A binder for this site on a DUF86 domain-containing protein from Euryarchaeota faces a chemical problem: the mostly helical surface mixes oily side chains with glutamates and amides. Covering the oily groups is favorable, but polar groups that lose their water need new partners. All structures and binding effects described here are computed; none is measured.

Target: MSGVNRDQIFLRHILDEIEFLEEVFPINSSKELLSDPVIQRASVRSLEIIGEAVKNLSNNFKADNSQIEWKEIAGMRDKLIHRYFSVDLDIVYEVLMNRLPELKITVLNALNLFNDLL

Starting nanobody: QVQLVETGGGLVQPGGSLRLSCTASGYTSGIYYMNWVRQAPGKGLEWLSGITSGRGTTYYVDSVKGRFTISRDNAKNTLYLQMNSLQPDDTAVYFCARFDFPPGSLKPKIYWGQGTQVTVSS

Modelled complex:
């Protein structure tokens, strides 16, 4: 009898990082919060962890969830770092606010944990 | 102010079908998801299905995949749940729910309808 699906391990890592970011960015947080170096480094690190976890998801899972731009998420590290090794705050904020909500919904559905939002 | 009103519930025999409707009013732009949630007698809330605003991507809990279909009609501001092959354990109050992701937050604010009763009885 199967225990834990390998994809489920990485999906839980993704969810953990998203939930951490939810605590960093409470309701009505502004982009200027990313000017704080601690918040900026934590946000970029969590996005890198998410990108690495996505690389480990099976191709079958990604094909079943093609609404997500998986390659874009897996490559986030290169997009987040400016050519002079500074963080691109506009890209960080865009990913947090416009990409992560749909990813979170996809992850919760795959883990059968969507009720946690209720 | 967001308001959600469900209709289409009723009594149906096992194997039957129903289509639920949820009419939404009073909201603005942003990332949001429309959802169906049910509560069987004496049980907690169970999320069933959702559909995203922009792309209209659909999600289902495994127990209803292949039987239930979520859809929407943006011109009518109406969300639908087509329910086929209904069984007695589908008996519940069905709620429409809107999950808003406020600017600067990853936690949703949830708006609920009043619910509509679905009873599946042999």

Numbering is sequential along each chain and follows no antibody scheme.

## Mutant 1

Which is predicted to bind more strongly, Y33K/S105Y or the starting design?

Prediction: The starting design, by far. Beforehand, binder Tyr33 in CDR1 rests against target Ile105, and binder Ser105 in CDR3 meets target Ile27. The mutant cannot be placed reliably, so its contacts are unknown. A charge beside isoleucine may be costly, but neither edit is tested alone.

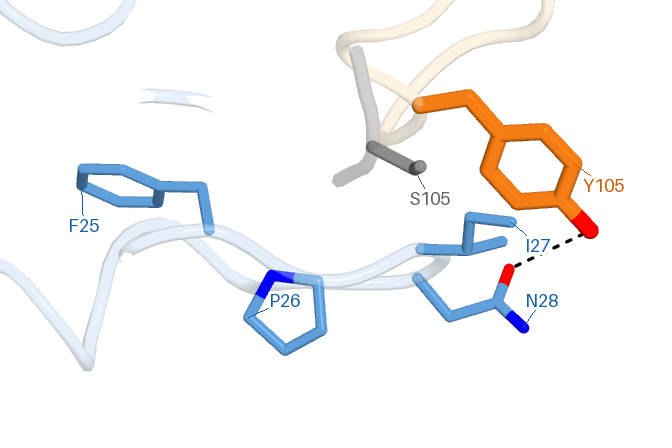
S105Y near target Phe25 to Asn28, with the old side chain gray, the new one orange and target residues blue. Throughout, dashed lines are the polar contacts of just the one model drawn; the text follows the consensus of the predictions, so the two can differ.

## Mutant 2

Does T57S/S105I hurt predicted binding?

Prediction: No, it is essentially unchanged. Binder position 57 in CDR2 still touches target Gln67 without its methyl group, and position 105 still meets target Ile27. Binder Gly104 loses a backbone hydrogen bond to target Ser29, and binder Leu106 leaves target Leu21, at no evident net cost.

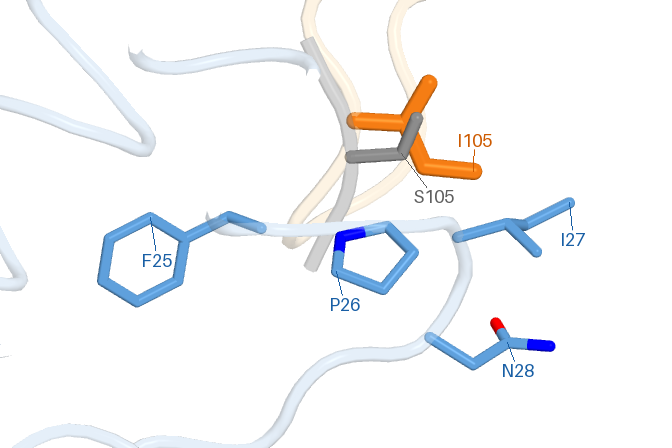
S105I with target Phe25, Pro26, Ile27 and Asn28.

## Mutant 3

What happens to computed affinity when T52S/I110V is introduced?

Prediction: It holds steady. Binder position 52 gives up a faint contact with target Glu102, while position 110, which grazes target Leu117 and Leu118 as isoleucine, grazes only Leu117 as valine. Trimming such marginal contacts apparently matters little in this pose.

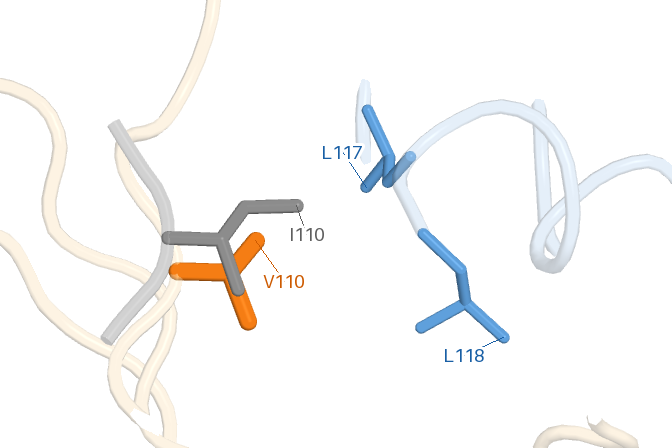
I110V with target Leu117 and Leu118.

## Mutant 4

Is S105I alone a gain or a loss for modelled binding?

Prediction: Seemingly neither. Isoleucine keeps serine's contact with target Ile27 and adds Asn28, but the backbone bond from binder Gly104 to target Ser29 disappears again. The two effects may cancel.

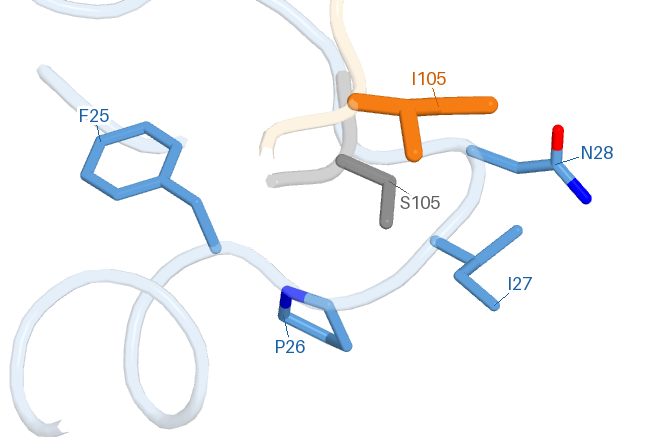
S105I beside target residues Phe25 to Asn28.

## Mutant 5

True or false: F99G/L106H is predicted to bind less tightly than the starting design.

Prediction: True, much less tightly. In the starting CDR3, Phe99 covers target Phe114, Leu117 and Leu118, while binder Leu106 nestles among target Leu21, Glu22, Leu96, Leu100 and Pro101. No trustworthy pose emerges for the mutant. Removing a ring and putting a polar group in largely oily surroundings could each contribute.

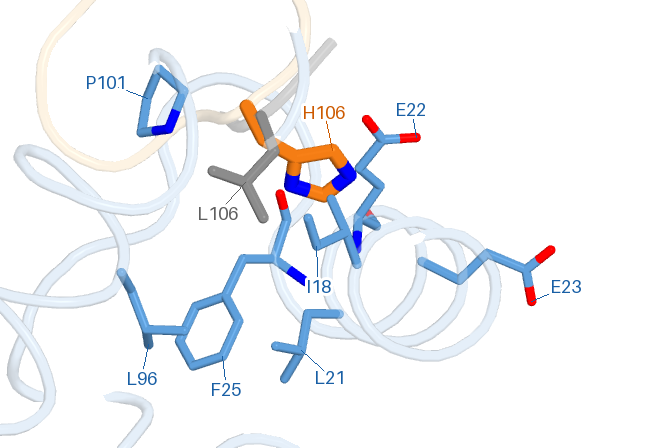
L106H laid onto the earlier pose, with target residues including Leu21, Glu22, Leu96 and Pro101.

## Mutant 6

Does P103G/K107T reduce predicted binding?

Prediction: No, binding holds. Binder Pro103 only brushes target Asn28 and Ser29, as binder Lys107 does target Glu22. Neither replacement keeps a lasting contact, and binder Gly104 again loses its backbone bond, suggesting that these CDR3 contacts contribute little.

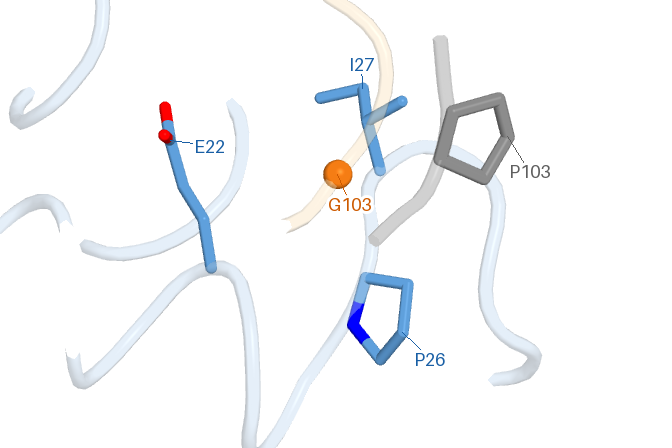
P103G with target Glu22, Pro26 and Ile27, the old binder laid onto the new pose.

## Mutant 7

Rank I31F against the starting design: which is expected to bind more strongly?

Prediction: The mutant, by a wide margin. Binder Ile31 in CDR1 touches target Asn98, whereas phenylalanine lies against target Pro101, Glu102 and Ile105. The broad ring probably buries more of this helix, outweighing the contact that binder Phe99 loses with target Leu118. I31F is carried forward as the best design so far.

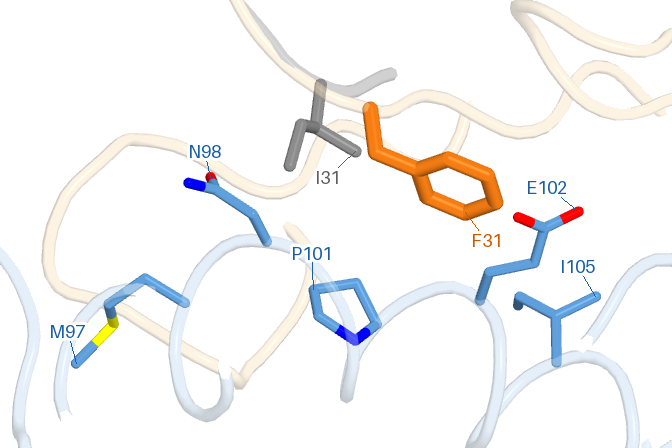
I31F with target Met97, Asn98, Pro101, Glu102 and Ile105.

## Mutant 8

Does adding Y33M/R55Y hurt modelled binding?

Prediction: No, it helps. Binder Met33 keeps tyrosine's contacts with target Ile105 and Phe114 but not its hydrogen bond to Asn109. Binder position 55 leaves target Gln67 to lie against Glu102 and bond to it through the backbone.

The pose shifts, and binder Thr52 gains a hydrogen bond to target Glu102 and contacts with Glu102 and Ile105, while CDR3 sheds some contacts. A closer CDR2 fit may explain the gain, though neither edit can be credited alone. Both are carried forward.

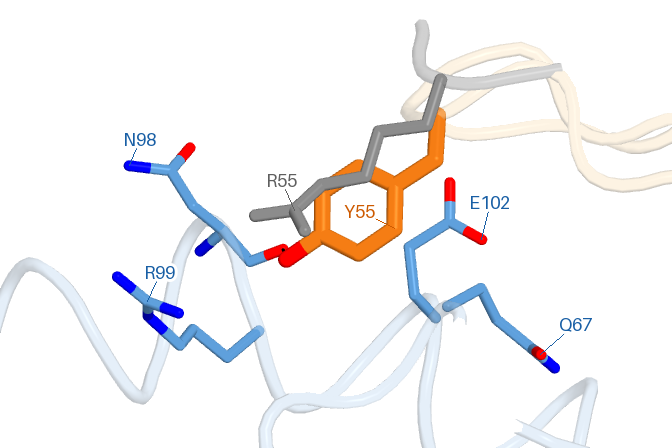
R55Y with target Gln67, Asn98, Arg99 and Glu102, the old binder laid onto the new pose.

## Mutant 9

What happens to predicted affinity when T57L enters the best design so far?

Prediction: It falls. Leucine retains threonine's contact with target Gln67 and also reaches Glu102. An oily group may shield that carboxylate from water without offering a hydrogen bond in return.

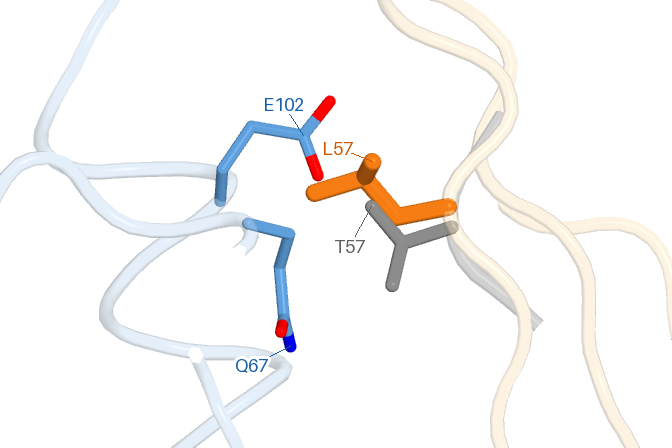
T57L with target Gln67 and Glu102.

## Mutant 10

Is G30I/G54D a gain or a loss for computed binding?

Prediction: Seemingly a loss. Binder Gly30 grazes target Asn28, while Ile30 finds no stable partner. Binder Gly54 skims target Glu102, so aspartate there brings two negative charges together. The pose shifts and binder Thr52 loses its hold on that glutamate. Repulsion is plausible, although G30I may share the blame.

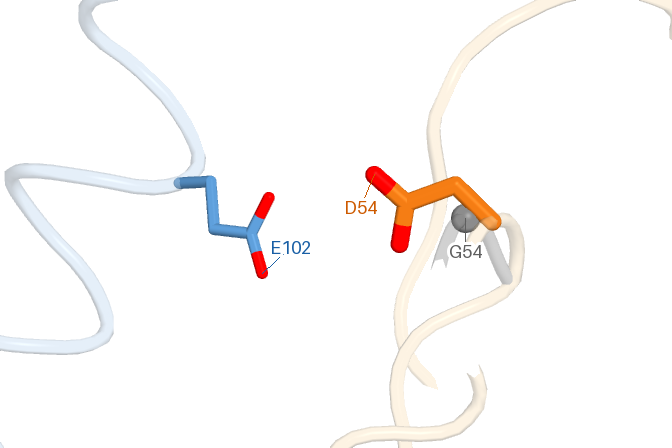
G54D with target Glu102, the old binder laid onto the new pose.

## Mutant 11

True or false: F31W/M33V is expected to bind less tightly than the best design so far.

Prediction: True. Binder Trp31 touches the same target residues as phenylalanine. Binder Val33, shorter than methionine, keeps target Ile105 but misses Phe114. Lost reach or a bulkier ring may outweigh the contacts gained elsewhere.

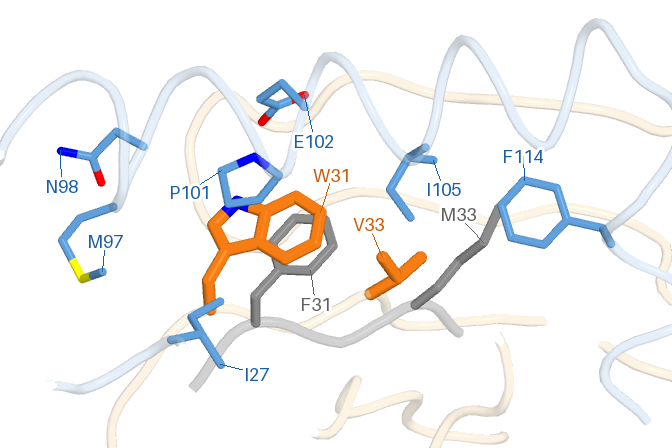
F31W/M33V with target residues including Pro101, Glu102, Ile105 and Phe114.

## Mutant 12

Does G56K reduce modelled binding?

Prediction: Yes, it does. Binder Gly56 lightly touches target Glu102, while lysine makes no persistent contact. Neighboring binder Tyr55 loses its backbone bond to that glutamate, and CDR3 loses contacts with target Pro26 and Leu118. Glycine may permit a CDR2 shape that lysine disfavors.

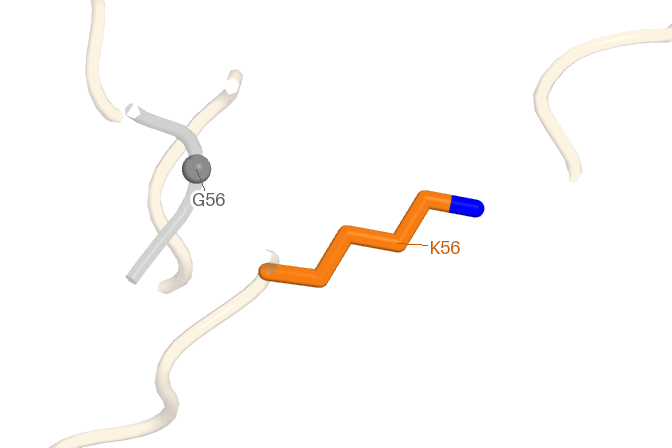
G56K, with no target residue close enough to draw.

## Mutant 13

Which has the stronger predicted binding, Y55R/S105I or the best design so far?

Prediction: The best design so far. Binder Arg55 still touches target Glu102, but trades the backbone bond to it for a hydrogen bond to the backbone of Gln67. Binder position 105 loses a faint contact with target Lys104. S105I alone is neutral in the starting design, so suspicion falls on Y55R, though the pose has since changed.

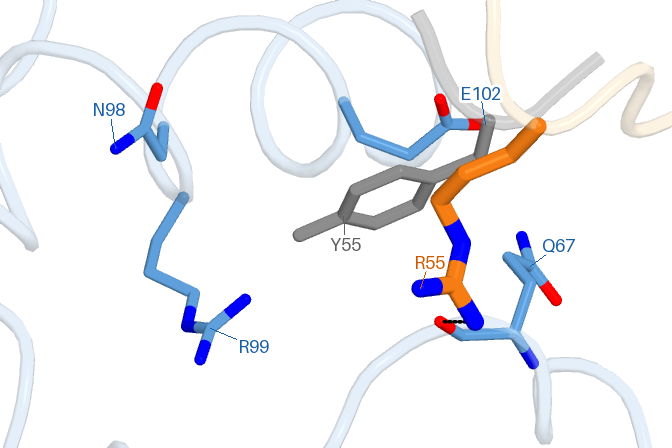
Y55R with target Gln67, Asn98, Arg99 and Glu102.

## Mutant 14

Does M33L/Y55G hurt computed binding?

Prediction: Yes, it hurts. Binder Leu33 preserves methionine's contacts with target Ile105 and Phe114. Binder position 55, however, loses target Glu102, the pose shifts, and binder Thr52 loses its hydrogen bond and packing. The tyrosine ring may help seat CDR2, although its effect is not isolated.

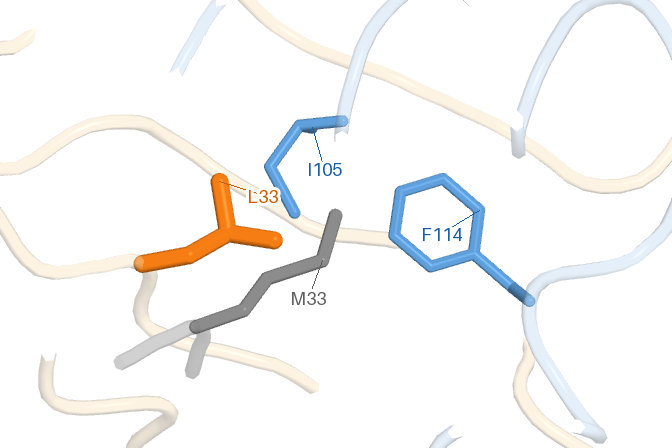
M33L with target Ile105 and Phe114.

## Mutant 15

What does F31Y/Y55R do to predicted affinity?

Prediction: Affinity falls. Binder Tyr31 keeps phenylalanine's contacts. Binder Arg55 engages target Gln67 and forms a salt bridge with Glu102, but the hydrogen bonds from binder Thr52 and the position 55 backbone to that glutamate vanish. A salt bridge, which competes with water, may not repay them; the added hydroxyl could also cost something.

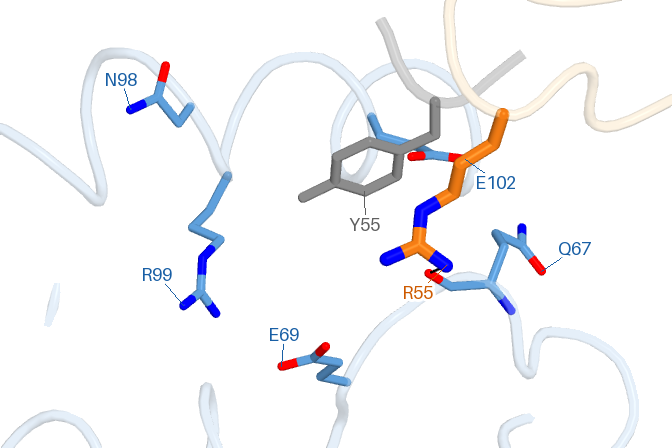
Y55R with target Gln67, Glu69, Asn98, Arg99 and Glu102.

## Mutant 16

Would you call G104Y a gain or a loss for modelled binding?

Prediction: Apparently a loss. Binder Gly104 merely brushes target Glu22 and Glu23; tyrosine lies along target Phe25, Pro26 and Ile27 and bonds to the backbone of Ser29. Despite further hydrogen bonds elsewhere, binder Pro103 loses target Pro26, and binder Tyr55 loses its bond to target Glu102. Accommodating the ring may disturb more valuable interactions than it creates.

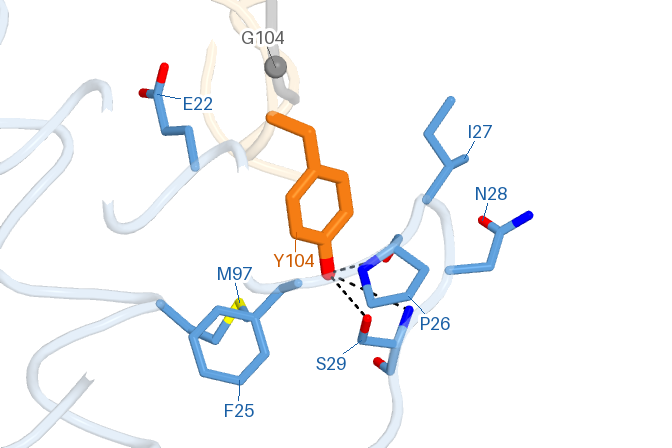
G104Y with target residues including Phe25, Pro26, Ile27 and Ser29.

## Mutant 17

True or false: G30E/T52N is predicted to bind less tightly than the best design so far.

Prediction: True, and by a lot. Binder position 30 swaps a glancing contact with target Asn28 for one with Asn98. Binder Asn52 still hydrogen-bonds to target Glu102 but lacks threonine's packing against Glu102 and Ile105. The pose shifts and binder Tyr55 leaves the glutamate. Threonine's methyl group and glycine's flexibility may both matter.

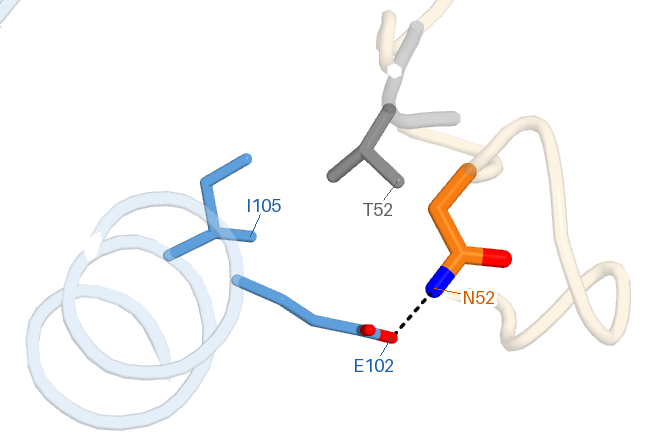
T52N with target Glu102 and Ile105.

## Mutant 18

Does F31R/G56I reduce computed binding?

Prediction: Yes, sharply. Binder Arg31 abandons the ring's patch on target Pro101, Glu102 and Ile105 for Asn98 and the backbone of Met97. Binder Ile56 lacks glycine's light touch on target Glu102, and binder Thr52 and Tyr55 both lose their hydrogen bonds to it. Both CDR1 packing and CDR2 shape probably suffer.

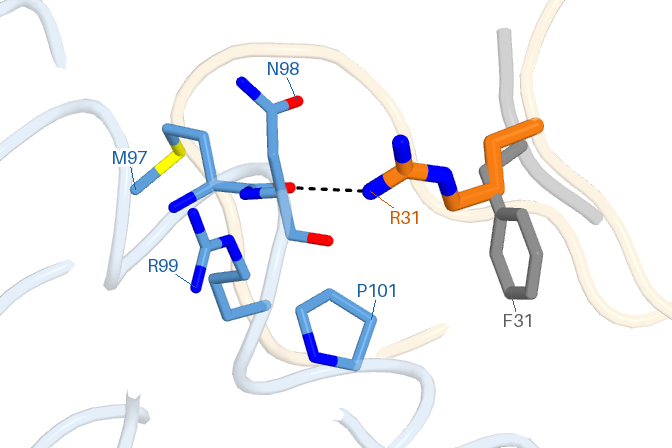
F31R with target Met97, Asn98, Arg99 and Pro101, the old binder laid onto the new pose.

## Mutant 19

Rank G30P/I110A against the best design so far: which is expected to bind more strongly?

Prediction: The best design so far, by a large margin. Binder Ile110 leans on target Leu118, which alanine fails to reach. Binder Pro30 loses glycine's slight contact with target Asn28. These small changes hardly explain so large a drop; proline may also distort CDR1.

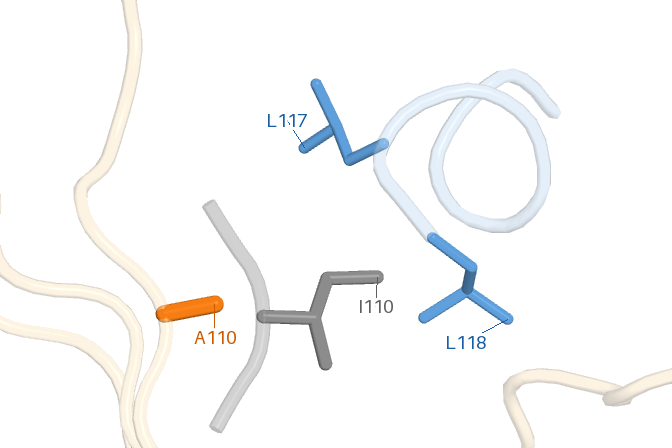
I110A with target Leu117 and Leu118.

## What this target wants

The best design overall is mutant 8, carrying I31F/Y33M/R55Y. It is predicted to bind far better than the start, with moderate confidence in its modelled interface.

Final nanobody: QVQLVETGGGLVQPGGSLRLSCTASGYTSGFYMMNWVRQAPGKGLEWLSGITSGYGTTYYVDSVKGRFTISRDNAKNTLYLQMNSLQPDDTAVYFCARFDFPPGSLKPKIYWGQGTQVTVSS

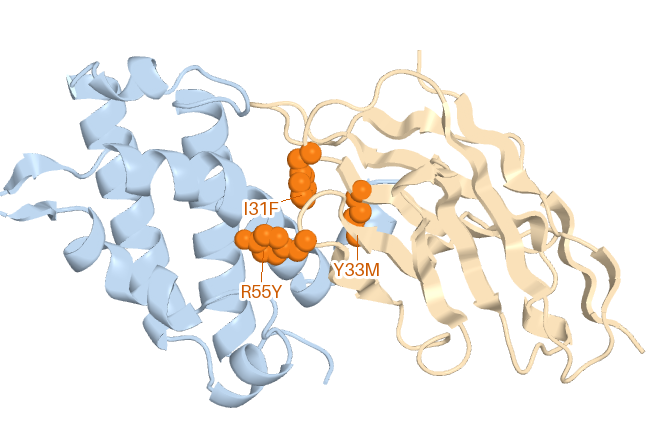
The final complex, with the target pale blue, the binder pale orange and side chains that differ from the start as orange spheres.

The predictions favor hydrophobic cover for target Pro101, Ile105 and Phe114. Phenylalanine at binder position 31 has the clearest support, accompanied by a long nonpolar side chain such as methionine at 33. Around target Glu102 they favor neutral residues that both pack and hydrogen-bond, namely binder Thr52 and Tyr55, with a small polar residue at 57.

Binder Val37, Leu45, Trp47, Phe99, Pro108, Ile110 and Trp112 cover the target's oily end, from Phe114 to Leu118, while binder Tyr59 bonds to target Gln67 and Thr106. Most of these binder positions are untested.

The predictions argue against charge at binder positions 31 and 33, an acid beside target Glu102, arginine at binder position 55, and replacing binder glycines 30, 54, 56 and 104, though much of this evidence comes from paired edits. Added contacts do not appear to pay when they loosen CDR2's hold on target Glu102.